The target is a TrwC relaxase domain-containing protein from Enterobacteriaceae.

Target sequence: MQDGSNKHRPGYDLTFSAPKSVSVMAMLGGDKRLIDAHNQAVDFAVRQVEALASTRVMTDGQSETVLTGNLVMALFNHDTSRDQEPQLHTHAVVANVTQHNGEWKTLSSDKVGKTGFIENVYANQIAFGRLYQTERAGLRR

Starting minibinder: QKKRTSLADMVIILRALLEVLEDHARNYPDYEEIKIVIPIPIIKNATPKAKRLWRRARRVMYKISRAHHNPRRRRRLLRRLRRIIDDADDDDD

Predicted complex (target, then binder):
Amino acid sequence: MQDGSNKHRPGYDLTFSAPKSVSVMAMLGGDKRLIDAHNQAVDFAVRQVEALASTRVMTDGQSETVLTGNLVMALFNHDTSRDQEPQLHTHAVVANVTQHNGEWKTLSSDKVGKTGFIENVYANQIAFGRLYQTERAGLRR
Amino acid sequence: QKKRTSLADMVIILRALLEVLEDHARNYPDYEEIKIVIPIPIIKNATPKAKRLWRRARRVMYKISRAHHNPRRRRRLLRRLRRIIDDADDDDD
């Protein structure tokens, strides 16, 4: 049991950080296009995570996990680290609800097929740098 | 036909959002501008009561998002959001 707060997880915190060079250019160099590129990269990344959203369904007493493909989230933008250095980063805080067949249920951390929601969180943080470099290259036109 | 978003559904969504907003405010009281991204666009298919609740909650969440570097105001706004949701939940009977 997690704690006494309704016996459920409140949500998931996905952190997306820009590379240091981009953070310095955006925050201190005044290049607002880099902030926009960061926000676009975050939006794309959270859509990838959303595709793997799932919930548990009971059928005849048997539990299974099904994809729902939707998330409810709040994005919190930050521009400094705890050490007060420039760090452009976003917390995508995912509420623990998802819709399946018109009903709102809690998210499941179980896998559906090869990849589950939790594994996608991990992969998303690793792949974010690669996606970010692609977006930045596209925006330099 | 698609099932409409009822008042009860909207309460569920907003309570879940409130929990993560409260949790984030506890962990990052002094650092940041907050931009709140609102739930997926099922609101268009909501009942009139659910839409009214959404509009009230959205106004408060917008003020929360603009309460940069003011954790006391942010906490007061979160309490107001909680009251709005609780009142709607009681009226769902």

Every structure and every change in binding described here was predicted by a computational model, and none was measured.

The first step, A16->L/K35->L, ranked worse than the starting design, which remained the incumbent. In the binder's first helix, L16 lay against target V97, as alanine had. On the binder's strand, L35 kept the main-chain hydrogen bond to target L75. Both contacts survived and a few appeared elsewhere, so the contacts do not explain the decline.

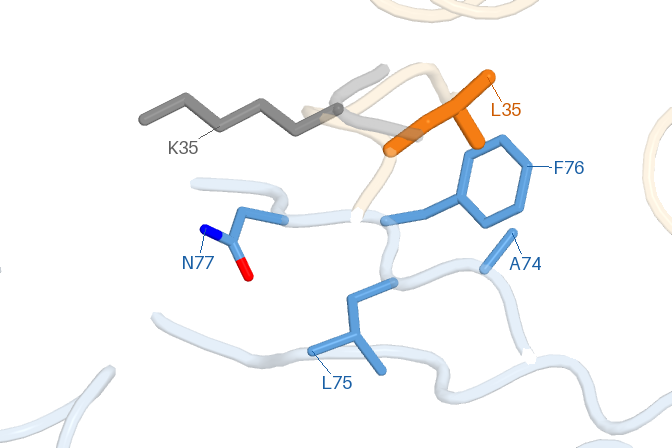
K35->L beside target A74, L75, F76 and N77, with the old side chain in gray, the new one in orange and target residues in blue. Throughout, dashed lines are the polar contacts of just the one model drawn; some don't hold up in repeat predictions, and the text doesn't count them.

With L17->D/K35->Y, the design became far less likely to bind, by the model, and no reliable binding arrangement emerged. Binder L17 had grazed target V72, M73 and A95. A charged aspartate is probably unwelcome beside such nonpolar residues, although the tyrosine on the strand may share the blame.

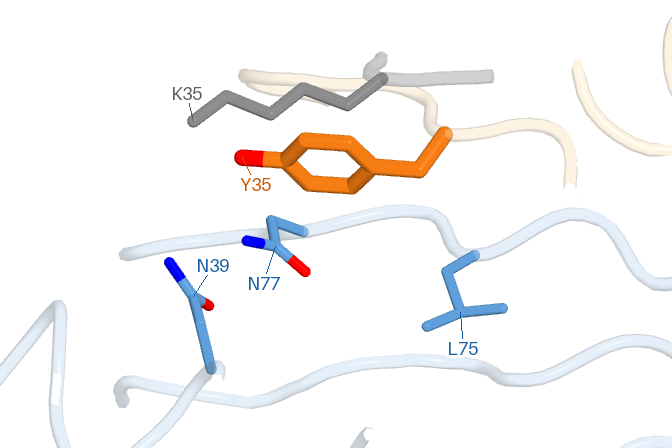
K35->Y with target N39, L75 and N77.

Next came E19->N/D23->Y, which was predicted to boost binding and became the incumbent. Helix position 19 stayed at the fringe, near target P10. D23 had made no lasting contact, whereas Y23 rested against target P10, D13 and V93 and hydrogen-bonded to D13. Tyrosine suits this mixed patch, offering a ring for the nonpolar groups and a hydroxyl for the carboxylate. It seems the likelier contributor, though the pair also removed negative charge and neither edit was tested alone. Nearby, binder Y28 gained a hydrogen bond to target D13, and the backbone of binder D30 gained one to target H78.

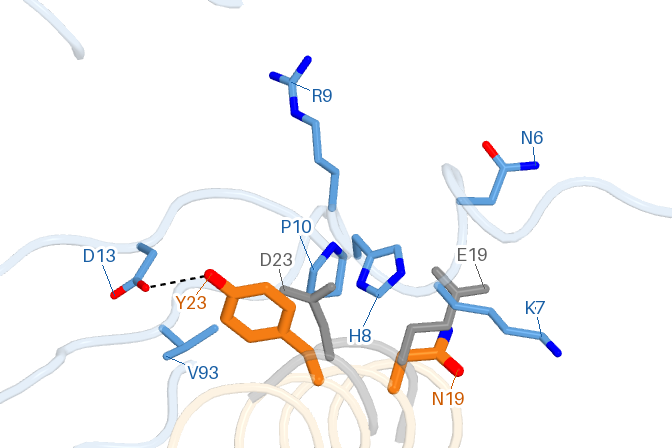
D23->Y and E19->N with target H8, P10, D13, V93 and their neighbors.

On the binder's strand, E33->Q/I36->Q proved inferior by the score. E33 had hydrogen-bonded to target N77, including backbone to backbone, but Q33 merely brushed it. Q36 gave up the isoleucine's nonpolar contact with target A74, and binder D30 lost its bond to target H78. Together these losses suggest that the strand had loosened from the target's edge.

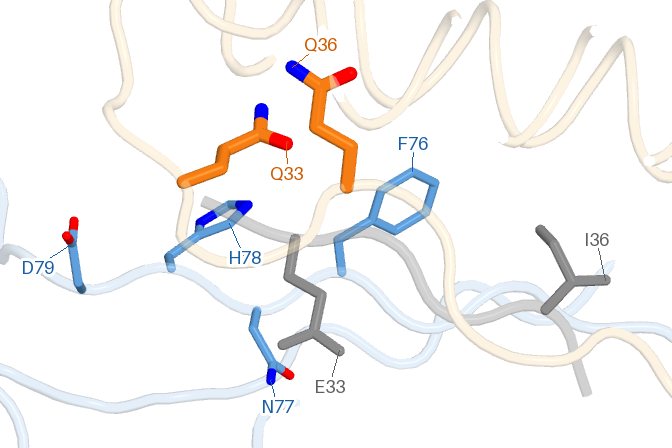
E33->Q and I36->Q near target F76, N77, H78 and D79, with the old binder laid onto the new pose.

Y23->K/H24->M was predicted to destabilize the complex severely. Lysine might seem a natural partner for target D13, but K23 only skimmed target P10, and the tyrosine's other contacts vanished. Next door in the helix, M24 kept target F76 and reached H91 and V93, while giving up the histidine's hydrogen bond to target H78. The added packing apparently could not make up for what was lost.

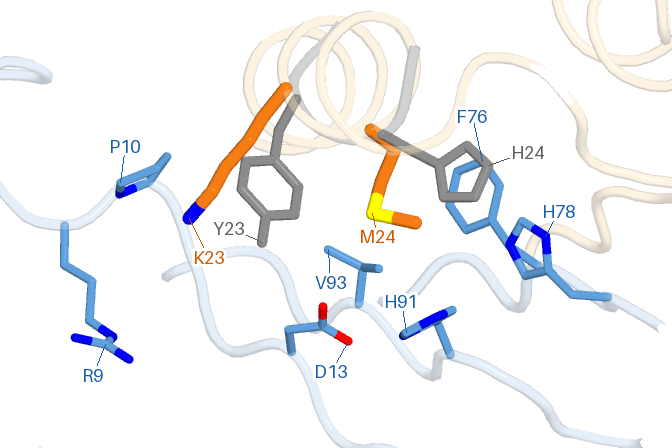
H24->M and Y23->K with target P10, D13, F76, H78, H91 and V93.

The following step, H24->R/V37->T, ranked far worse. R24 looked well connected, with a salt bridge to target D13 and hydrogen bonds to H78 and H91. But binder Y23 lost its hold on target D13 and V93, as though the arginine had displaced it. On the strand, T37 kept the backbone bond to target M73 but lost the valine's packing against M73 and L75. Threonine has nearly the same shape, so its hydroxyl may be a poor match for that greasy surface.

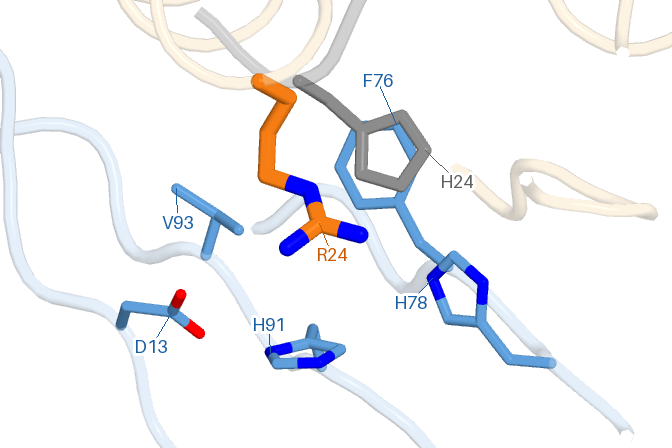
H24->R among target D13, F76, H78, H91 and V93.

Q1->I/V20->F/H24->F/P39->S was predicted to diminish binding sharply, and the model could not place the binder with confidence. Binder V20 had nestled among target P10, F76, V93 and A95, with H24 a helical turn away on F76. Phenylalanines at both positions may have overcrowded this surface. However, Q1 had also touched target N101 and G102, and P39 had lain near target L71, so the cause cannot be singled out.

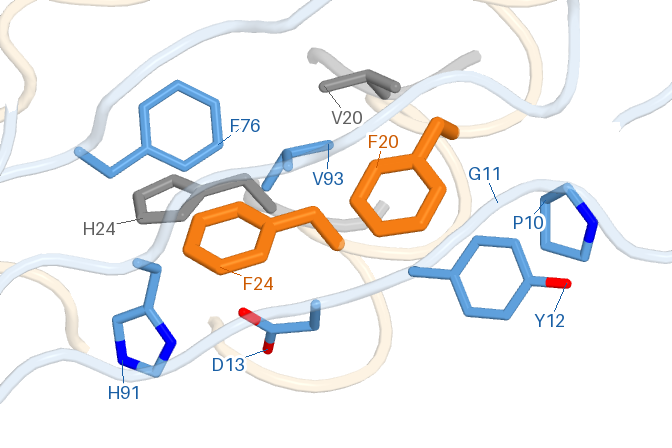
V20->F and H24->F with target P10, D13, F76, H91 and V93.

R26->P/D30->S/P39->A/I42->V was far inferior by the score, and the binder shifted on the target. P26 lost the arginine's light touch on target H8, S30 lost the backbone bond to target H78, and V42 sat clear of target W104. A39 only grazed target L71 and M73. Binder Y23 also came away from target D13. Proline cannot donate a helical hydrogen bond, so P26 may have distorted the end of the helix, but that is only one possible cause.

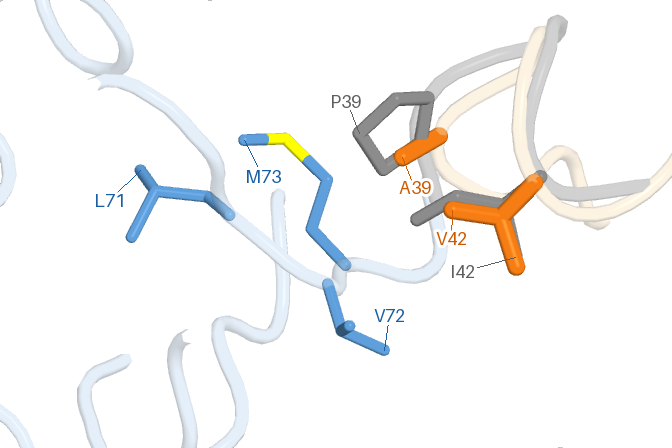
P39->A and I42->V near target L71, V72 and M73, with the old binder laid onto the new pose.

The single edit K3->H left predicted binding essentially unchanged. In the binder's N-terminal loop, lysine had rested on target G102. Histidine did too, and added contact with target N101, including a hydrogen bond to its backbone. These peripheral contacts seemed to count for little, and the incumbent kept its lysine.

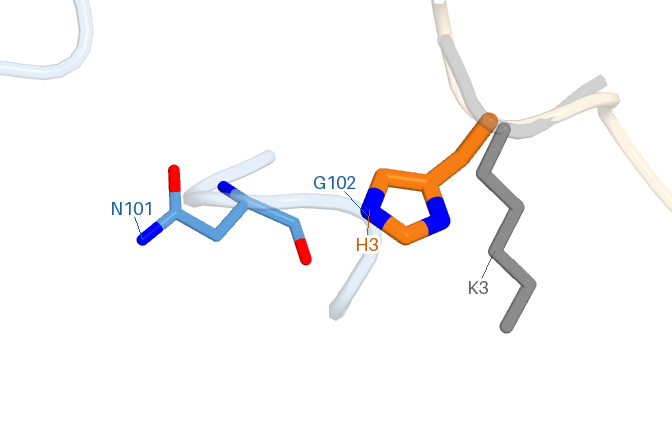
K3->H beside target N101 and G102.

I42->V, now on its own, was predicted to stabilize the complex and was carried forward. In the binder's second helix, valine leaned on target W104 just as isoleucine had, while farther away binder Y28 gained a hydrogen bond to target H91. Trimming one carbon may have let the binder settle better, though the local contacts show no clear reason. An edit from a badly ranked combination can evidently still be useful.

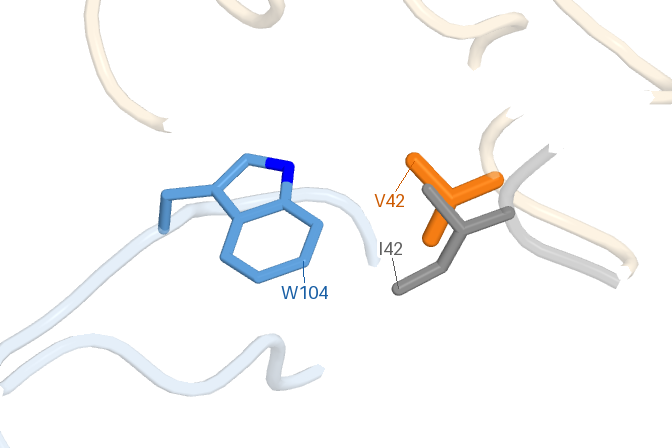
I42->V against target W104.

Another trim, L17->V, ranked about level with the incumbent and was not kept. The leucine had been in firm contact with target V72, which the shorter valine hardly reached. Binder V20 lost target P10, and binder Y28 lost its bond to target H91. This helix position appeared to tolerate a smaller side chain that was still nonpolar.

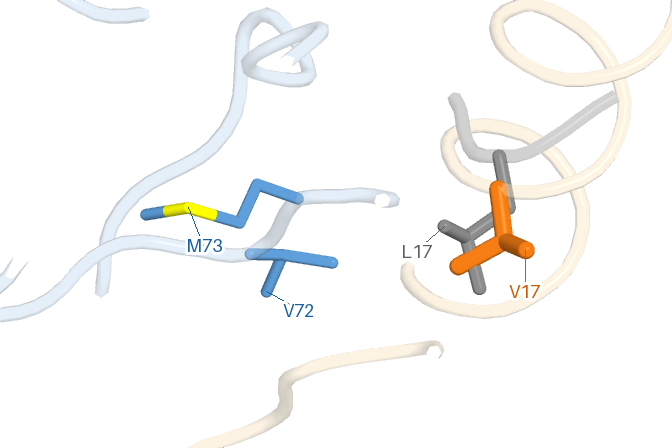
L17->V near target V72 and M73.

L17->D/I38->W made the design much less likely to bind, by the model. D17 only skirted target V72 and M73. W38, in the loop after the strand, found no steady partner, where isoleucine had been close to target L71 and V72. Binder A16 and I36 also parted from target V97 and A74. Both designs carrying D17 had now fared badly, which fits a penalty for charge on this nonpolar face, although each carried a second edit.

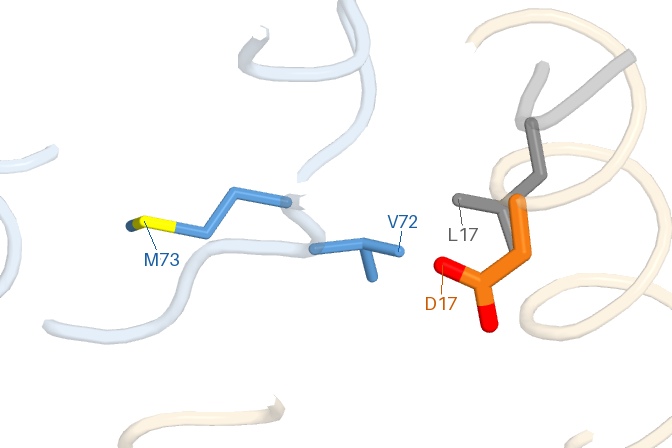
L17->D near target V72 and M73.

D9->E/Y28->Q/E33->D/V37->M was neither superior nor inferior by the score, so the incumbent stood. E9 still lay on target W104, and D33 preserved the backbone pairing with target N77. M37 retained the valine's contacts with target M73 and L75 and extended to V46, as suits a long nonpolar chain. Q28 touched target H78 but lost the tyrosine's bonds to D13 and H91. Either those bonds were dispensable or the other edits compensated.

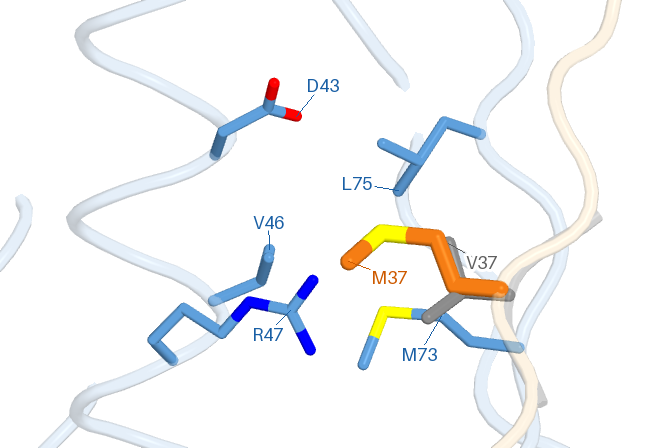
V37->M with target D43, V46, R47, M73 and L75.

The model saw no real change in the likelihood of binding with K3->H/E32->V, and neither edit was adopted. H3 again met target N101 and G102. At the start of the binder's strand, E32 had placed its negative charge close to target D79. Valine removed that pairing of like charges, kept the backbone bond to target N77 and lay against that residue. Any benefit may have been offset as binder Y28 lost contacts with target H78 and H91.

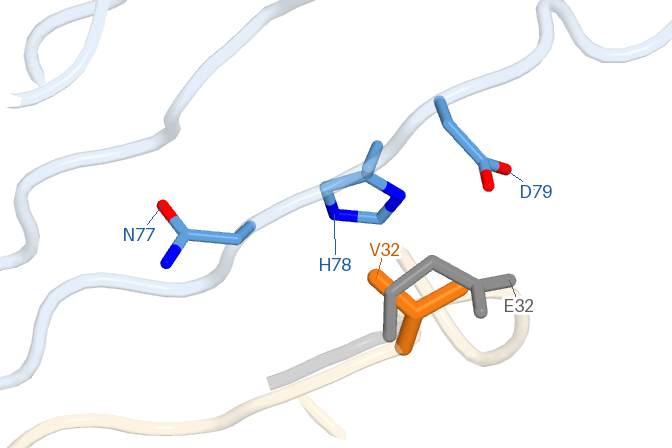
E32->V beside target N77, H78 and D79.

A large drop in predicted binding followed D9->G/V20->I/R26->K/K35->S. G9, with no side chain, nearly lost target W104, and K26 dropped the arginine's hydrogen bond to the backbone of target H8. S35 kept its main-chain bond to target L75 but lacked the lysine's packing there and its salt bridge to target D43. I20 touched the same target residues as valine, yet neighboring binder Y23 let go of target D13 and V93. The extra bulk may have nudged the helix, but any of these changes could have contributed.

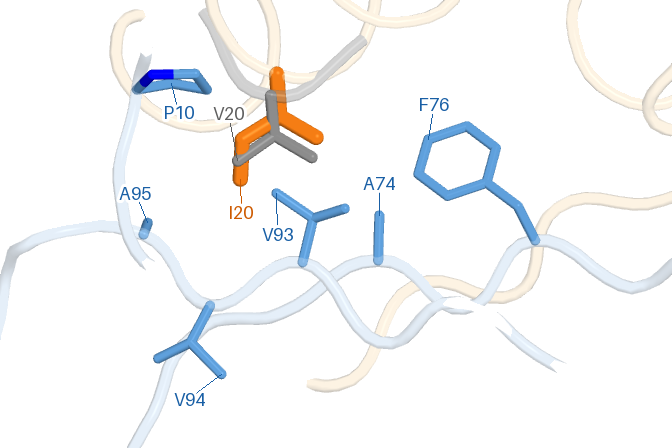
V20->I among target P10, A74, F76, V93, V94 and A95.

M10->L/V20->A/I34->F/K35->F ranked worse. Binder position 10 was away from the target before and after, and F34 lay on target F76 as isoleucine had. The clearer losses were at A20, which reached only target V93 and no longer P10, F76 or A95, and at F35, which could not form the salt bridge to target D43. Alanine probably left the hollow around position 20 underfilled.

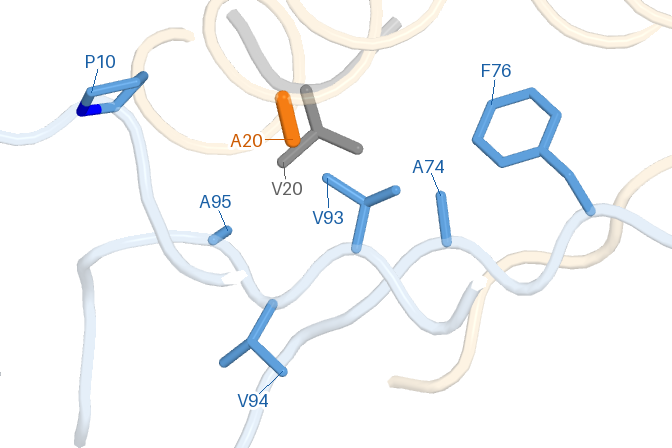
V20->A among target P10, A74, F76, V93, V94 and A95.

H24->I/Y28->N was predicted to leave the complex about as stable as before, and the incumbent stayed. I24 gave up the hydrogen bond to target H78 but covered F76 and V93. N28 exchanged the tyrosine's contacts with target D13, H78 and H91 for one with F76. Binder Y31 also moved onto target F76 as binder V20 and L21 left it. It seems that the ring could be covered in several ways, and that neither H24 nor Y28 was indispensable.

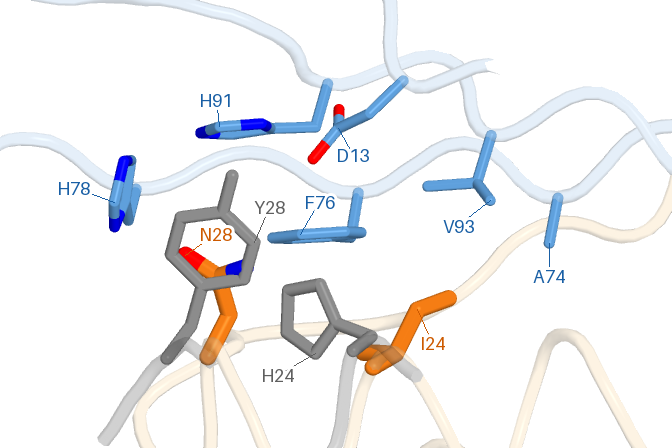
Y28->N and H24->I with target D13, A74, F76, H78, H91 and V93.

N19->Q/E33->P was predicted to diminish binding. Q19 remained marginal to target P10, like the asparagine before it. P33, however, lost the backbone bond to target N77, and farther along the strand binder K35 stopped packing against target L75. Proline has no amide hydrogen and fits poorly into a paired strand, making it the more plausible cause.

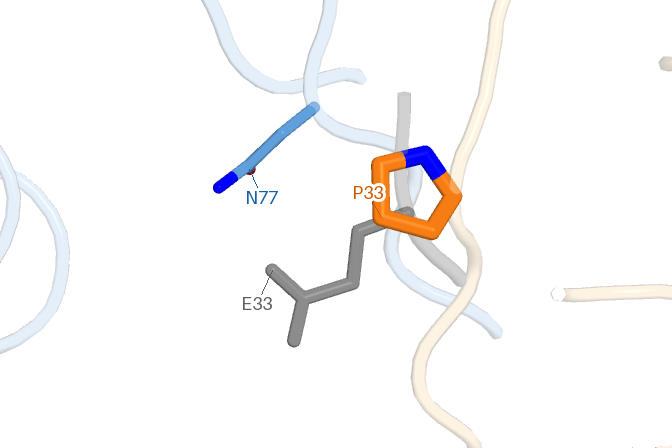
E33->P beside target N77.

E32->V/E33->G/I34->L/D93->Q was superior by the score and became the incumbent. V32 lay against target N77, H78 and D79 without the glutamate's like charge, and both V32 and G33 kept backbone bonds to N77. L34 held on to target F76, joined by binder Y31 as binder V20 withdrew. Binder position 93, at the C-terminus, made no steady contact either way. Shedding acidic side chains near target D79 may have helped, but E32->V had brought no gain alongside K3->H, so the credit belongs to the combination.

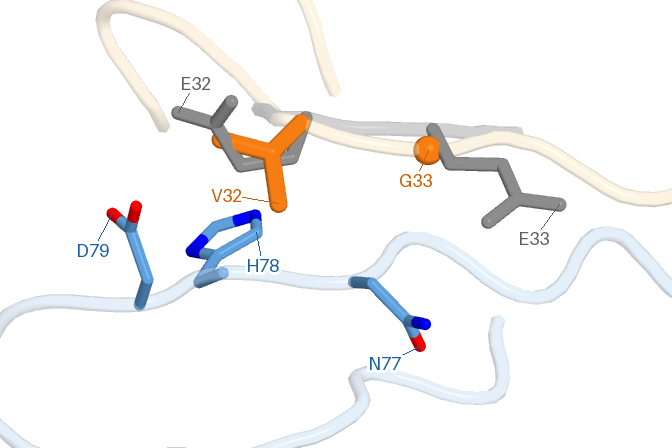
E32->V and E33->G with target N77, H78 and D79.

That design was the best overall. It carried E19->N/D23->Y/E32->V/E33->G/I34->L/I42->V/D93->Q, had a confidently predicted interface and ranked far better than the start.

Final sequence: QKKRTSLADMVIILRALLNVLEYHARNYPDYVGLKIVIPIPVIKNATPKAKRLWRRARRVMYKISRAHHNPRRRRRLLRRLRRIIDDADDDDQ

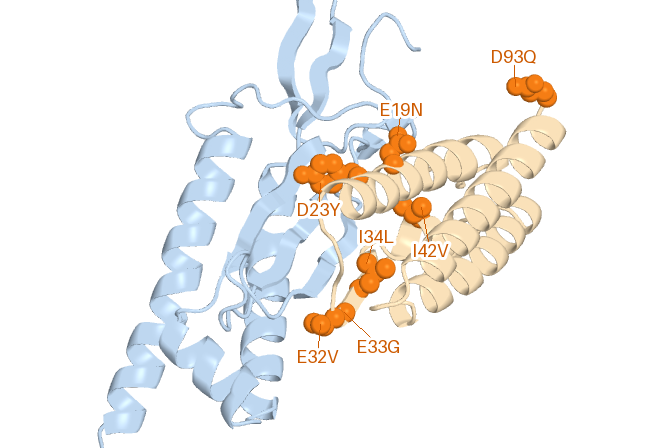
The final complex, with the target in pale blue, the binder in pale orange and the side chains that differ from the start as orange spheres.

So what does this target want from a binder? The predictions favor a strand, binder residues 32 to 37, paired through its backbone with target N77, L75 and M73. They favor nonpolar side chains at 34, 36 and 37, facing target F76, A74 and M73/L75 respectively, and a lysine at 35 that can reach target D43. Uncharged residues at 32 and 33 did well in combination, while both designs that broke the backbone bond at 33 ranked worse.

On the first helix, the predictions favor tyrosine at binder position 23, spanning target P10, D13 and V93; designs that lost its bond to D13 ranked far worse. They also favor valine at 20, where larger and smaller replacements appeared only in poorer designs, and a nonpolar residue at 17 beside target V72. Binder L21 and H24 help cover target F76, with some latitude at 24 and 28. Target W104 is covered by binder D9, I13 and position 42, where valine outranked isoleucine.

The things to avoid, inferred mostly from combined edits, are charge at binder position 17, bulk that crowds Y23, polar replacements at 36 and 37, and proline in the strand or near the end of the first helix.